# Side-chain substitutions in a minibinder against a DUF4262 protein

The target is a DUF4262 domain-containing protein from Saccharopolyspora.

Target sequence: MVNTAEQHGAAVMHVAGDDNGPAYAFSVGAWRRFGKPEVVVIGLPQDVAHSVVNTYVQRSGQGERFQPGTLYGGFLQGCPVTFEKVALQHYPEYLGSAFLVYNGPDFPAVQLIASSPDEAKFPWDPDAPGGFREYQPVLTDSGTPESWTPGVDGP

Starting minibinder sequence: GKLKFEAAIEPKAFGGMLVFYLSKSAAKQIQKAQQPLFDRLMELRKEIAKGSKAAEKALKEEQKKYKEFNKKNFPEFHKALRDFFGKSDDEN

Predicted structure:
Amino acid sequence: MVNTAEQHGAAVMHVAGDDNGPAYAFSVGAWRRFGKPEVVVIGLPQDVAHSVVNTYVQRSGQGERFQPGTLYGGFLQGCPVTFEKVALQHYPEYLGSAFLVYNGPDFPAVQLIASSPDEAKFPWDPDAPGGFREYQPVLTDSGTPESWTPGVDGP
Amino acid sequence: GKLKFEAAIEPKAFGGMLVFYLSKSAAKQIQKAQQPLFDRLMELRKEIAKGSKAAEKALKEEQKKYKEFNKKNFPEFHKALRDFFGKSDDEN
């Protein structure tokens, strides 16, 4: 582990929000350097998204694995997050520039999904704040968690 | 048109992190250019899951097309990423 802690080993891509959708950010390089999924975050302010992606890359480079449907701290103050696998249909839209490194979509990716700051609600919760699904779309085939059953074996 | 982006290297203890800033329009430009190649790769992955050896060979050829397409269509963006990650031995 001697030299991996000395390098982040990834690029961070920031895509600005506009009238058609929220800002997002993602890593390129976590898979190449550490064998860990790339991460995408959606709907966070740019500086927050940068910090979250950087933290993910650092913890992944140290060997940490992040299970879809498990709650994690240390990314956002006071807000637990979880992870969900990104479905391949979403790769061209959200991860297209990673294709330049990997020569196509043959790399795993996860979305880090933030809970709301006031109630720790996720986008799929029935009482989630209005518009939260548009602000933080879930990048599965269904638009809802598919790696676990909400309220049964995860959030 | 020509892809617009900004790139910076952030200082850190023993290396840098390459940071790119793209507009939504730039990200859509990349998506639009790559979508047909992506669709073909997904079709081939379905045939590979069914056991097709011909699809396995075709996938490798399609990935070569992807590499050359990206170098030709987004040369500055491709170079910035590849310089950061180091040149591949298969660049000869």

All structures and binding effects described here are computed predictions, not measurements.

1. What does a larger ring do in the binder's first helix? F38W replaces Phe38, which rests against the target's Leu88, Pro92, Phe99 and Pro105. The variant ranks about level with the starting design, which remains the template, meaning the best design so far. Tryptophan keeps those neighbors and adds the target's Tyr91, while binder Phe14 meets target Gln58. However, binder Gln35 leaves Pro92 and binder Arg45 loses its salt bridge to target Asp106, so gains and losses may cancel.

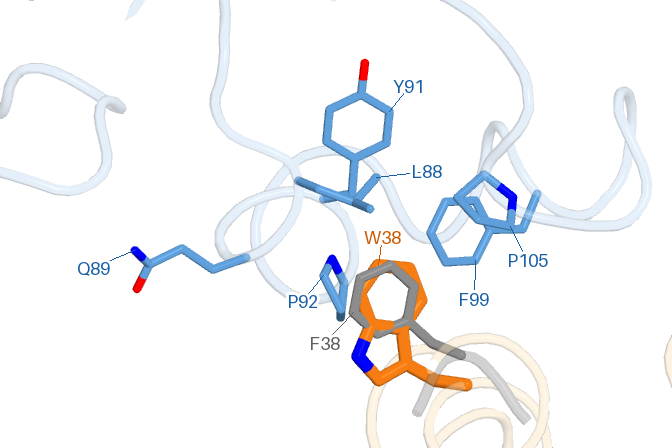
F38W beside target Leu88, Tyr91, Pro92, Phe99 and Pro105, with the old side chain gray, the new one orange and target residues blue. Here and below, any dashes link polar atoms that lie close in one sampled model; the text counts only contacts that most of the models share.

2. How does a flexible side chain compare with a branched one? L81M changes Leu81 in the binder's third helix, where it touches target Met13 and Val101. The substitution is computed to be neutral and is not kept. Methionine stays with Val101 and exchanges Met13 for target Val28, apparently an even trade of hydrophobic surface.

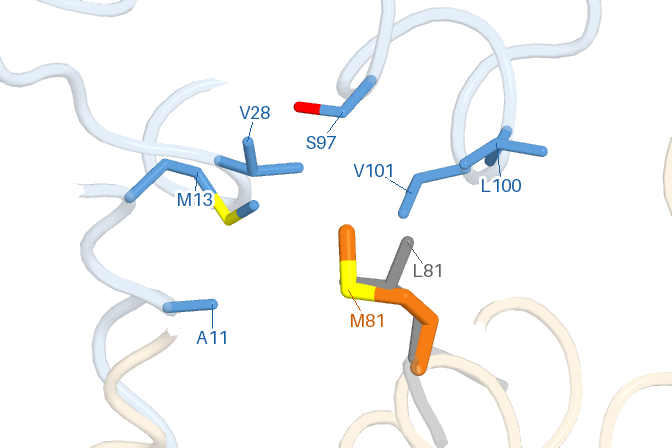
L81M with the target's Met13, Val28 and Val101.

3. Does a negative charge matter beside a target glutamate? Q31E alters Gln31 in the binder's first helix, which lies against target Pro92 and Glu93. Predicted binding is essentially unchanged, and the template stays. Glutamate keeps both partners, and binder Phe14 picks up target Gln58. The two side chains have nearly the same shape, which may count for more here than charge.

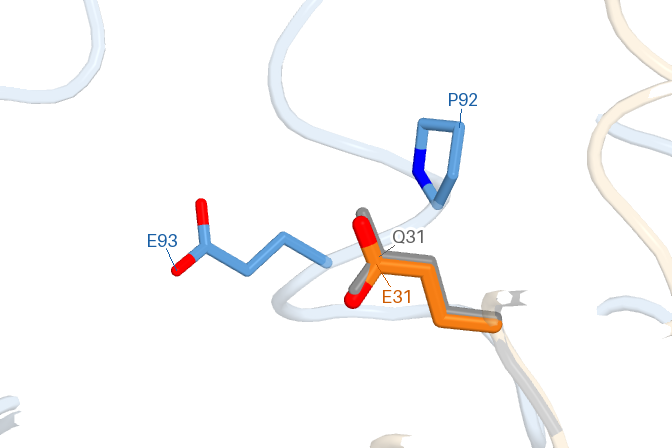
Q31E next to target Pro92 and Glu93.

4. What happens when a well-connected lysine is shortened? K24S replaces Lys24 in the binder's first helix. On the target, this lysine touches Val15 and Tyr24, forms a salt bridge with Asp18 and hydrogen-bonds to the backbone of Gly21 and Pro22. The variant ranks about the same and is set aside. Serine reaches only Asp18, with which it forms a hydrogen bond. Lysine's interactions may barely repay the cost of immobilizing a long, charged side chain and stripping away its water.

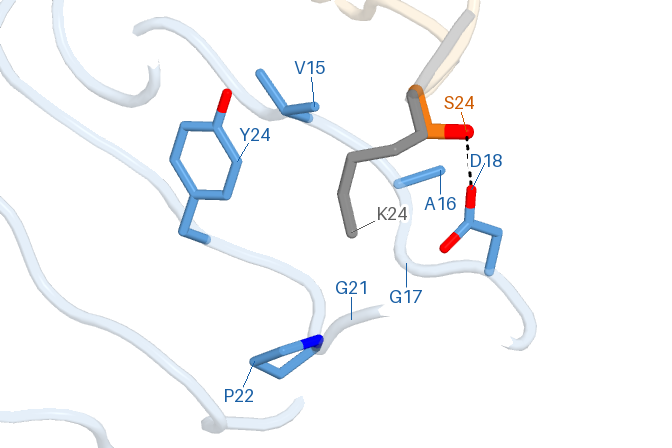
K24S among target Val15, Asp18, Gly21, Pro22 and Tyr24.

5. What about a hydrophobic residue at the same spot? K24I again removes the binder lysine that pairs with target Asp18. This design is expected to bind about as well as the template, so lysine stays. Isoleucine lies against target Val15, Gly17, Asp18 and Gly21 without the polar bonds. With charged, small polar and hydrophobic residues faring alike, the position looks permissive.

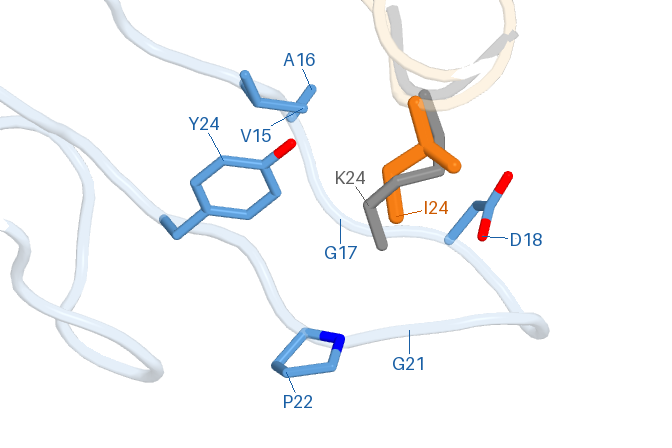
K24I with target Val15, Gly17, Asp18 and Gly21.

6. Does the hydroxyl of the binder's Tyr21 contribute? Y21F removes it from a ring on the second strand that touches target His14 and Gln46. The computed effect is negligible, and tyrosine is retained. Phenylalanine meets the same residues, suggesting that the ring provides the contact.

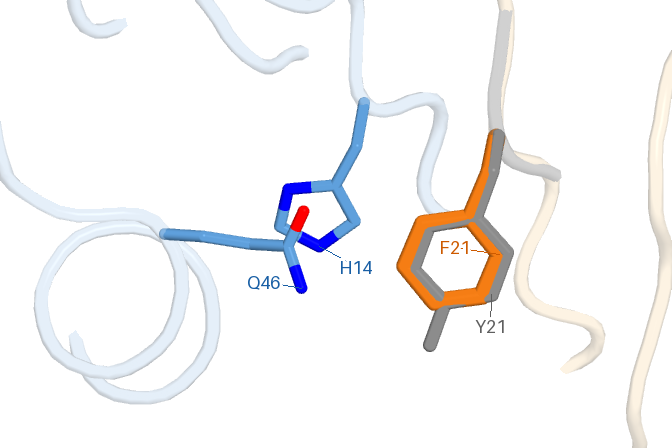
Y21F alongside the target's His14 and Gln46.

7. And what does adding a hydroxyl do elsewhere? F38Y returns to the binder's Phe38, seated among target Leu88, Pro92, Phe99 and Pro105. It ranks alongside the template and is not carried forward. Tyrosine now hydrogen-bonds to the Leu88 backbone and keeps the other neighbors, while binder Gln35 loses touch with Pro92. The new bond may simply replace one to water, and all three aromatic residues seem to serve here.

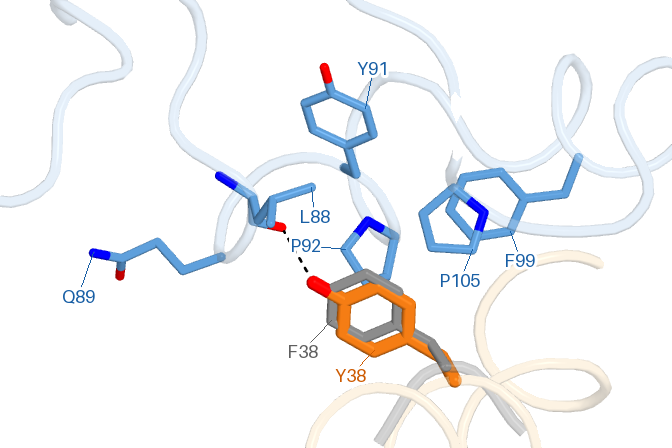
F38Y near target Leu88, Pro92, Phe99 and Pro105.

8. How does the binder's second strand respond to a smaller, branched residue? F20V replaces Phe20, whose side chain touches target Met13 and whose backbone hydrogen-bonds to that of target Val12 and His14. The substitution is predicted to boost binding, and it enters the template. Valine preserves these interactions, while binder Leu18 gains a backbone hydrogen bond with target Ala10 and binder Leu22 meets target Val15. Valine branches close to the backbone and favors an extended conformation, so it plausibly helps the binder and target strands lie together.

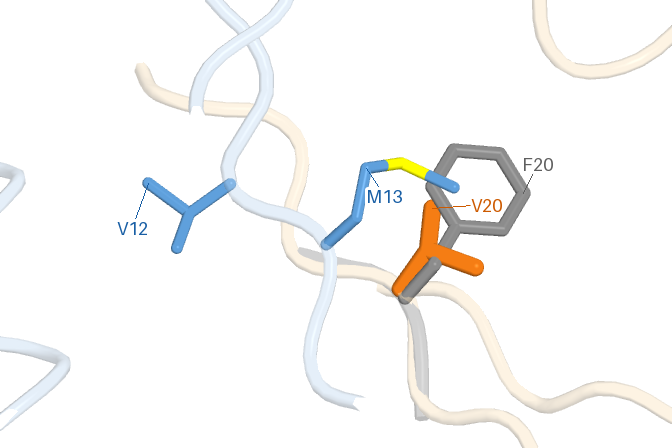
F20V against the target's Val12 and Met13.

9. Does Q31E behave differently now that Val20 is in place? The binder's Gln31 still sits against target Pro92 and Glu93. Once more the substitution is computed to be neutral, and glutamine stays. Glutamate holds the same contacts, although binder Met42 parts from target Leu88. Solvent may screen whatever repulsion arises between the neighboring acids.

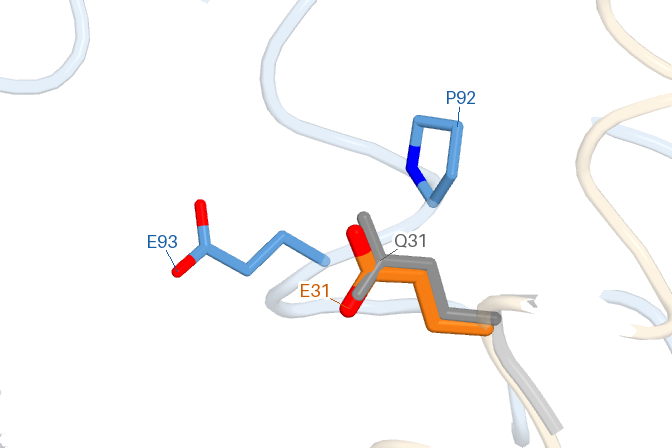
Q31E with the target's Pro92 and Glu93.

10. Does the binder's third helix need a ring at position 85? F85L replaces Phe85, which contacts target Ala11, Val28, Gly29, Arg32 and Val101 and hydrogen-bonds to Arg32 through its backbone. The ranking hardly moves, so the template is unchanged. Leucine gives up the packing with Ala11 and Arg32, but its backbone bonds to both Arg32 and target Arg33, and the backbone of binder Gly86 also engages Arg32. These gains may offset the smaller side chain and the loss of hydrogen bonds from binder Leu18 and Gln34 to target Ala10 and Gly96, respectively.

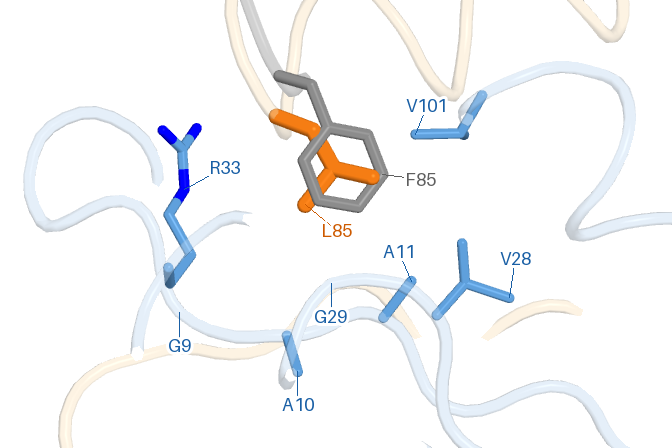
F85L among target Ala11, Val28, Gly29, Arg33 and Val101.

11. What follows from making a loop residue hydrophobic? K87I changes the binder's Lys87, which lies just past the third helix and has no lasting contact with the target. The result is expected to be a stronger binder and becomes the template. Isoleucine leans on target Arg32, and binder His78 reaches target Leu100, although hydrogen bonds from binder Gln34 to target Gly96 and from binder Phe85 to Arg32 disappear. The benefit may come from covering arginine's hydrocarbon stem, from removing a positive charge near it, or both.

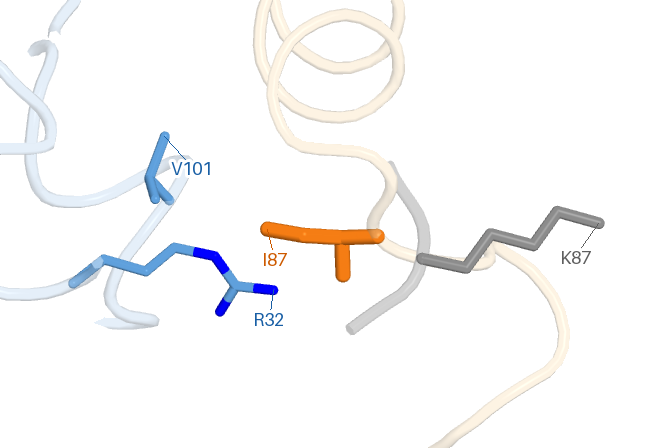
K87I with target Arg32 and Val101.

12. How does methionine compare with the ring at binder position 84? F84M replaces Phe84, which extends from the third helix over target His8, Gly9 and Ala10. This substitution is computed to be unfavorable and is dropped. Methionine only grazes target Ala5, His8 and Ala10. Binder Met17 also loses contact with target Asn54, as does binder Phe85 with target Arg32. A broad, rigid ring probably covers the small glycine and alanine better than a thin, flexible chain can.

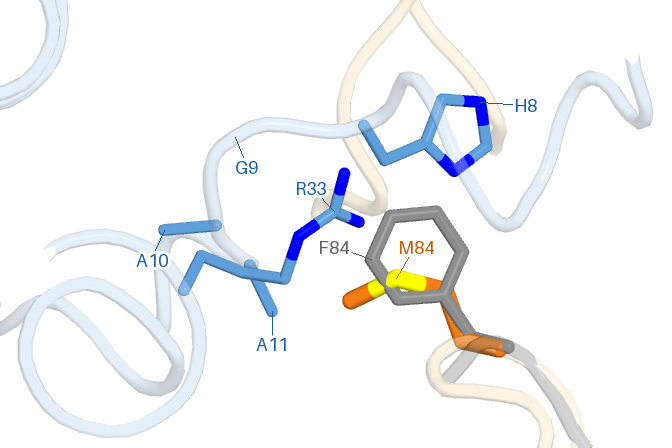
F84M beside the target's His8, Gly9 and Ala10.

13. Does a little more bulk matter at the edge of the interface? A13T changes Ala13, a binder loop residue that just brushes target Gly9, Asn54 and Gln58. No real change in binding is predicted, and alanine remains. Threonine makes only a glancing contact with Asn54, so neither residue seems close enough to contribute much.

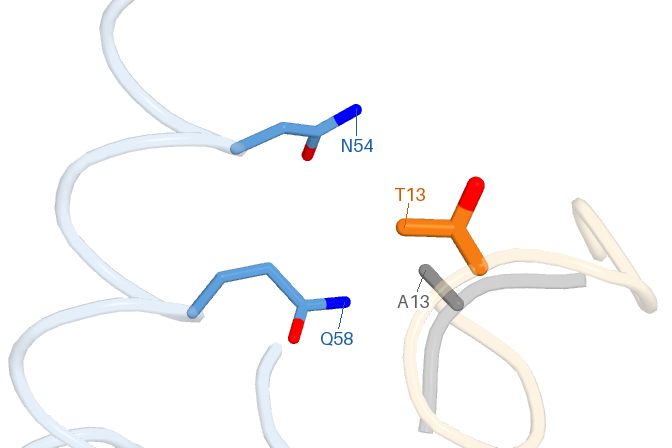
A13T near target Asn54 and Gln58.

14. What does methionine do in place of a ring in the binder's second helix? Y66M replaces Tyr66, which touches target Phe99, Asn103 and Gly104. The variant ranks better and takes over as the template. Methionine keeps Asn103 and Gly104 but releases Phe99. Binder Gln34 now touches target Gly96 and bonds to its backbone, and binder Arg82 bonds to the backbone of target Leu100. Meanwhile, binder Phe38 and Leu41 lose target Leu88 and Pro105, respectively, and binder Asn70 loses its hydrogen bond to Phe99. A slimmer side chain may let the helices settle differently, though these mixed changes do not clearly explain the gain.

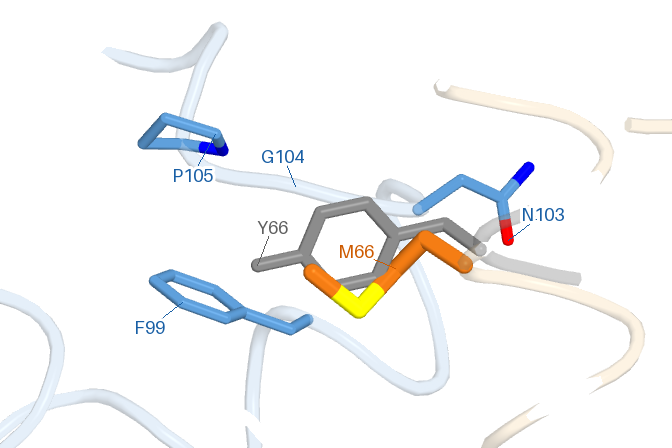
Y66M with the target's Phe99, Asn103 and Gly104.

15. Does ring polarity matter next to a target leucine? H78F replaces His78 in the binder's third helix, which touches target Leu100. The design ranks on a par with the template, and histidine is kept. Phenylalanine also meets Leu100, while binder Phe14 loses contact with target Phe34. Either ring appears adequate for this patch.

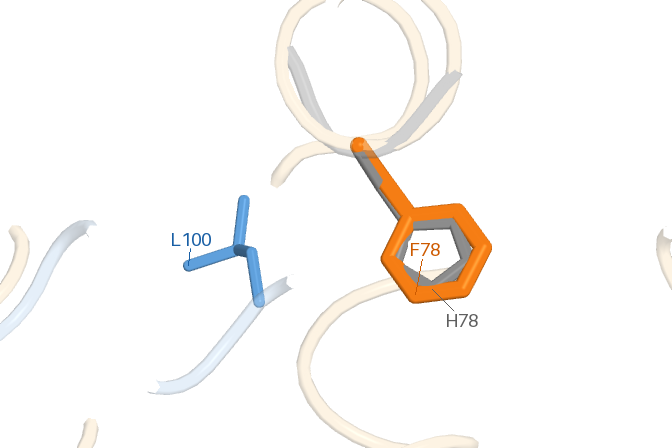
H78F next to target Leu100.

The best design overall carries F20V, K87I and Y66M. It ranks far better than the start, and its interface is predicted with confidence.

Final sequence: GKLKFEAAIEPKAFGGMLVVYLSKSAAKQIQKAQQPLFDRLMELRKEIAKGSKAAEKALKEEQKKMKEFNKKNFPEFHKALRDFFGISDDEN

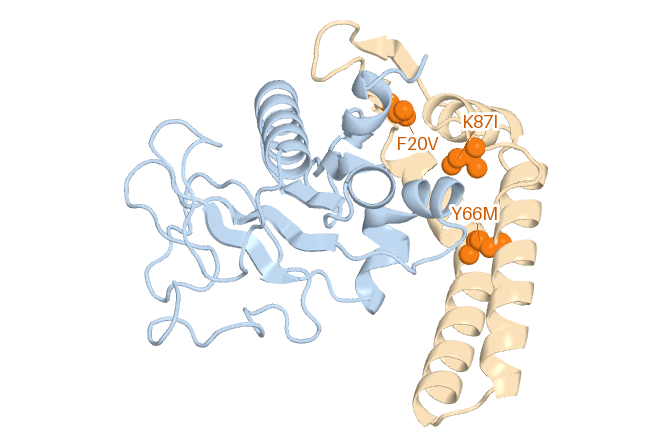
The final complex, with the target pale blue, the binder pale orange and the side chains that differ from the start as orange spheres.

For this target, the predictions favor a binder that combines strand pairing with broad hydrophobic coverage. Binder Leu18, Val20 and Leu22 form backbone hydrogen bonds along the target from Ala10 to Ala16, and compact valine is preferred to phenylalanine at position 20. From the helices, binder Phe38 covers target Pro92, Phe99 and Pro105, while binder Phe77, which was never varied, covers target Met13, Ser97 and Leu100. Binder Phe85 lies against target Val28 and Val101.

Among the binder's side chains, the predictions favor an aromatic ring at 84, methionine over tyrosine at 66, and isoleucine over lysine at 87, beside target Arg32. They accept any of the aromatics tried at 38, leucine or methionine at 81, and phenylalanine or leucine at 85. The substitutions tried at 13, 21, 24, 31 and 78 make little difference.

The clearest change to avoid is replacing the binder's Phe84 with methionine, which is predicted to diminish binding even though a similar exchange is favorable at 66. Extra polar bonds alone are a poor guide to predicted binding, as binder positions 24 and 38 show.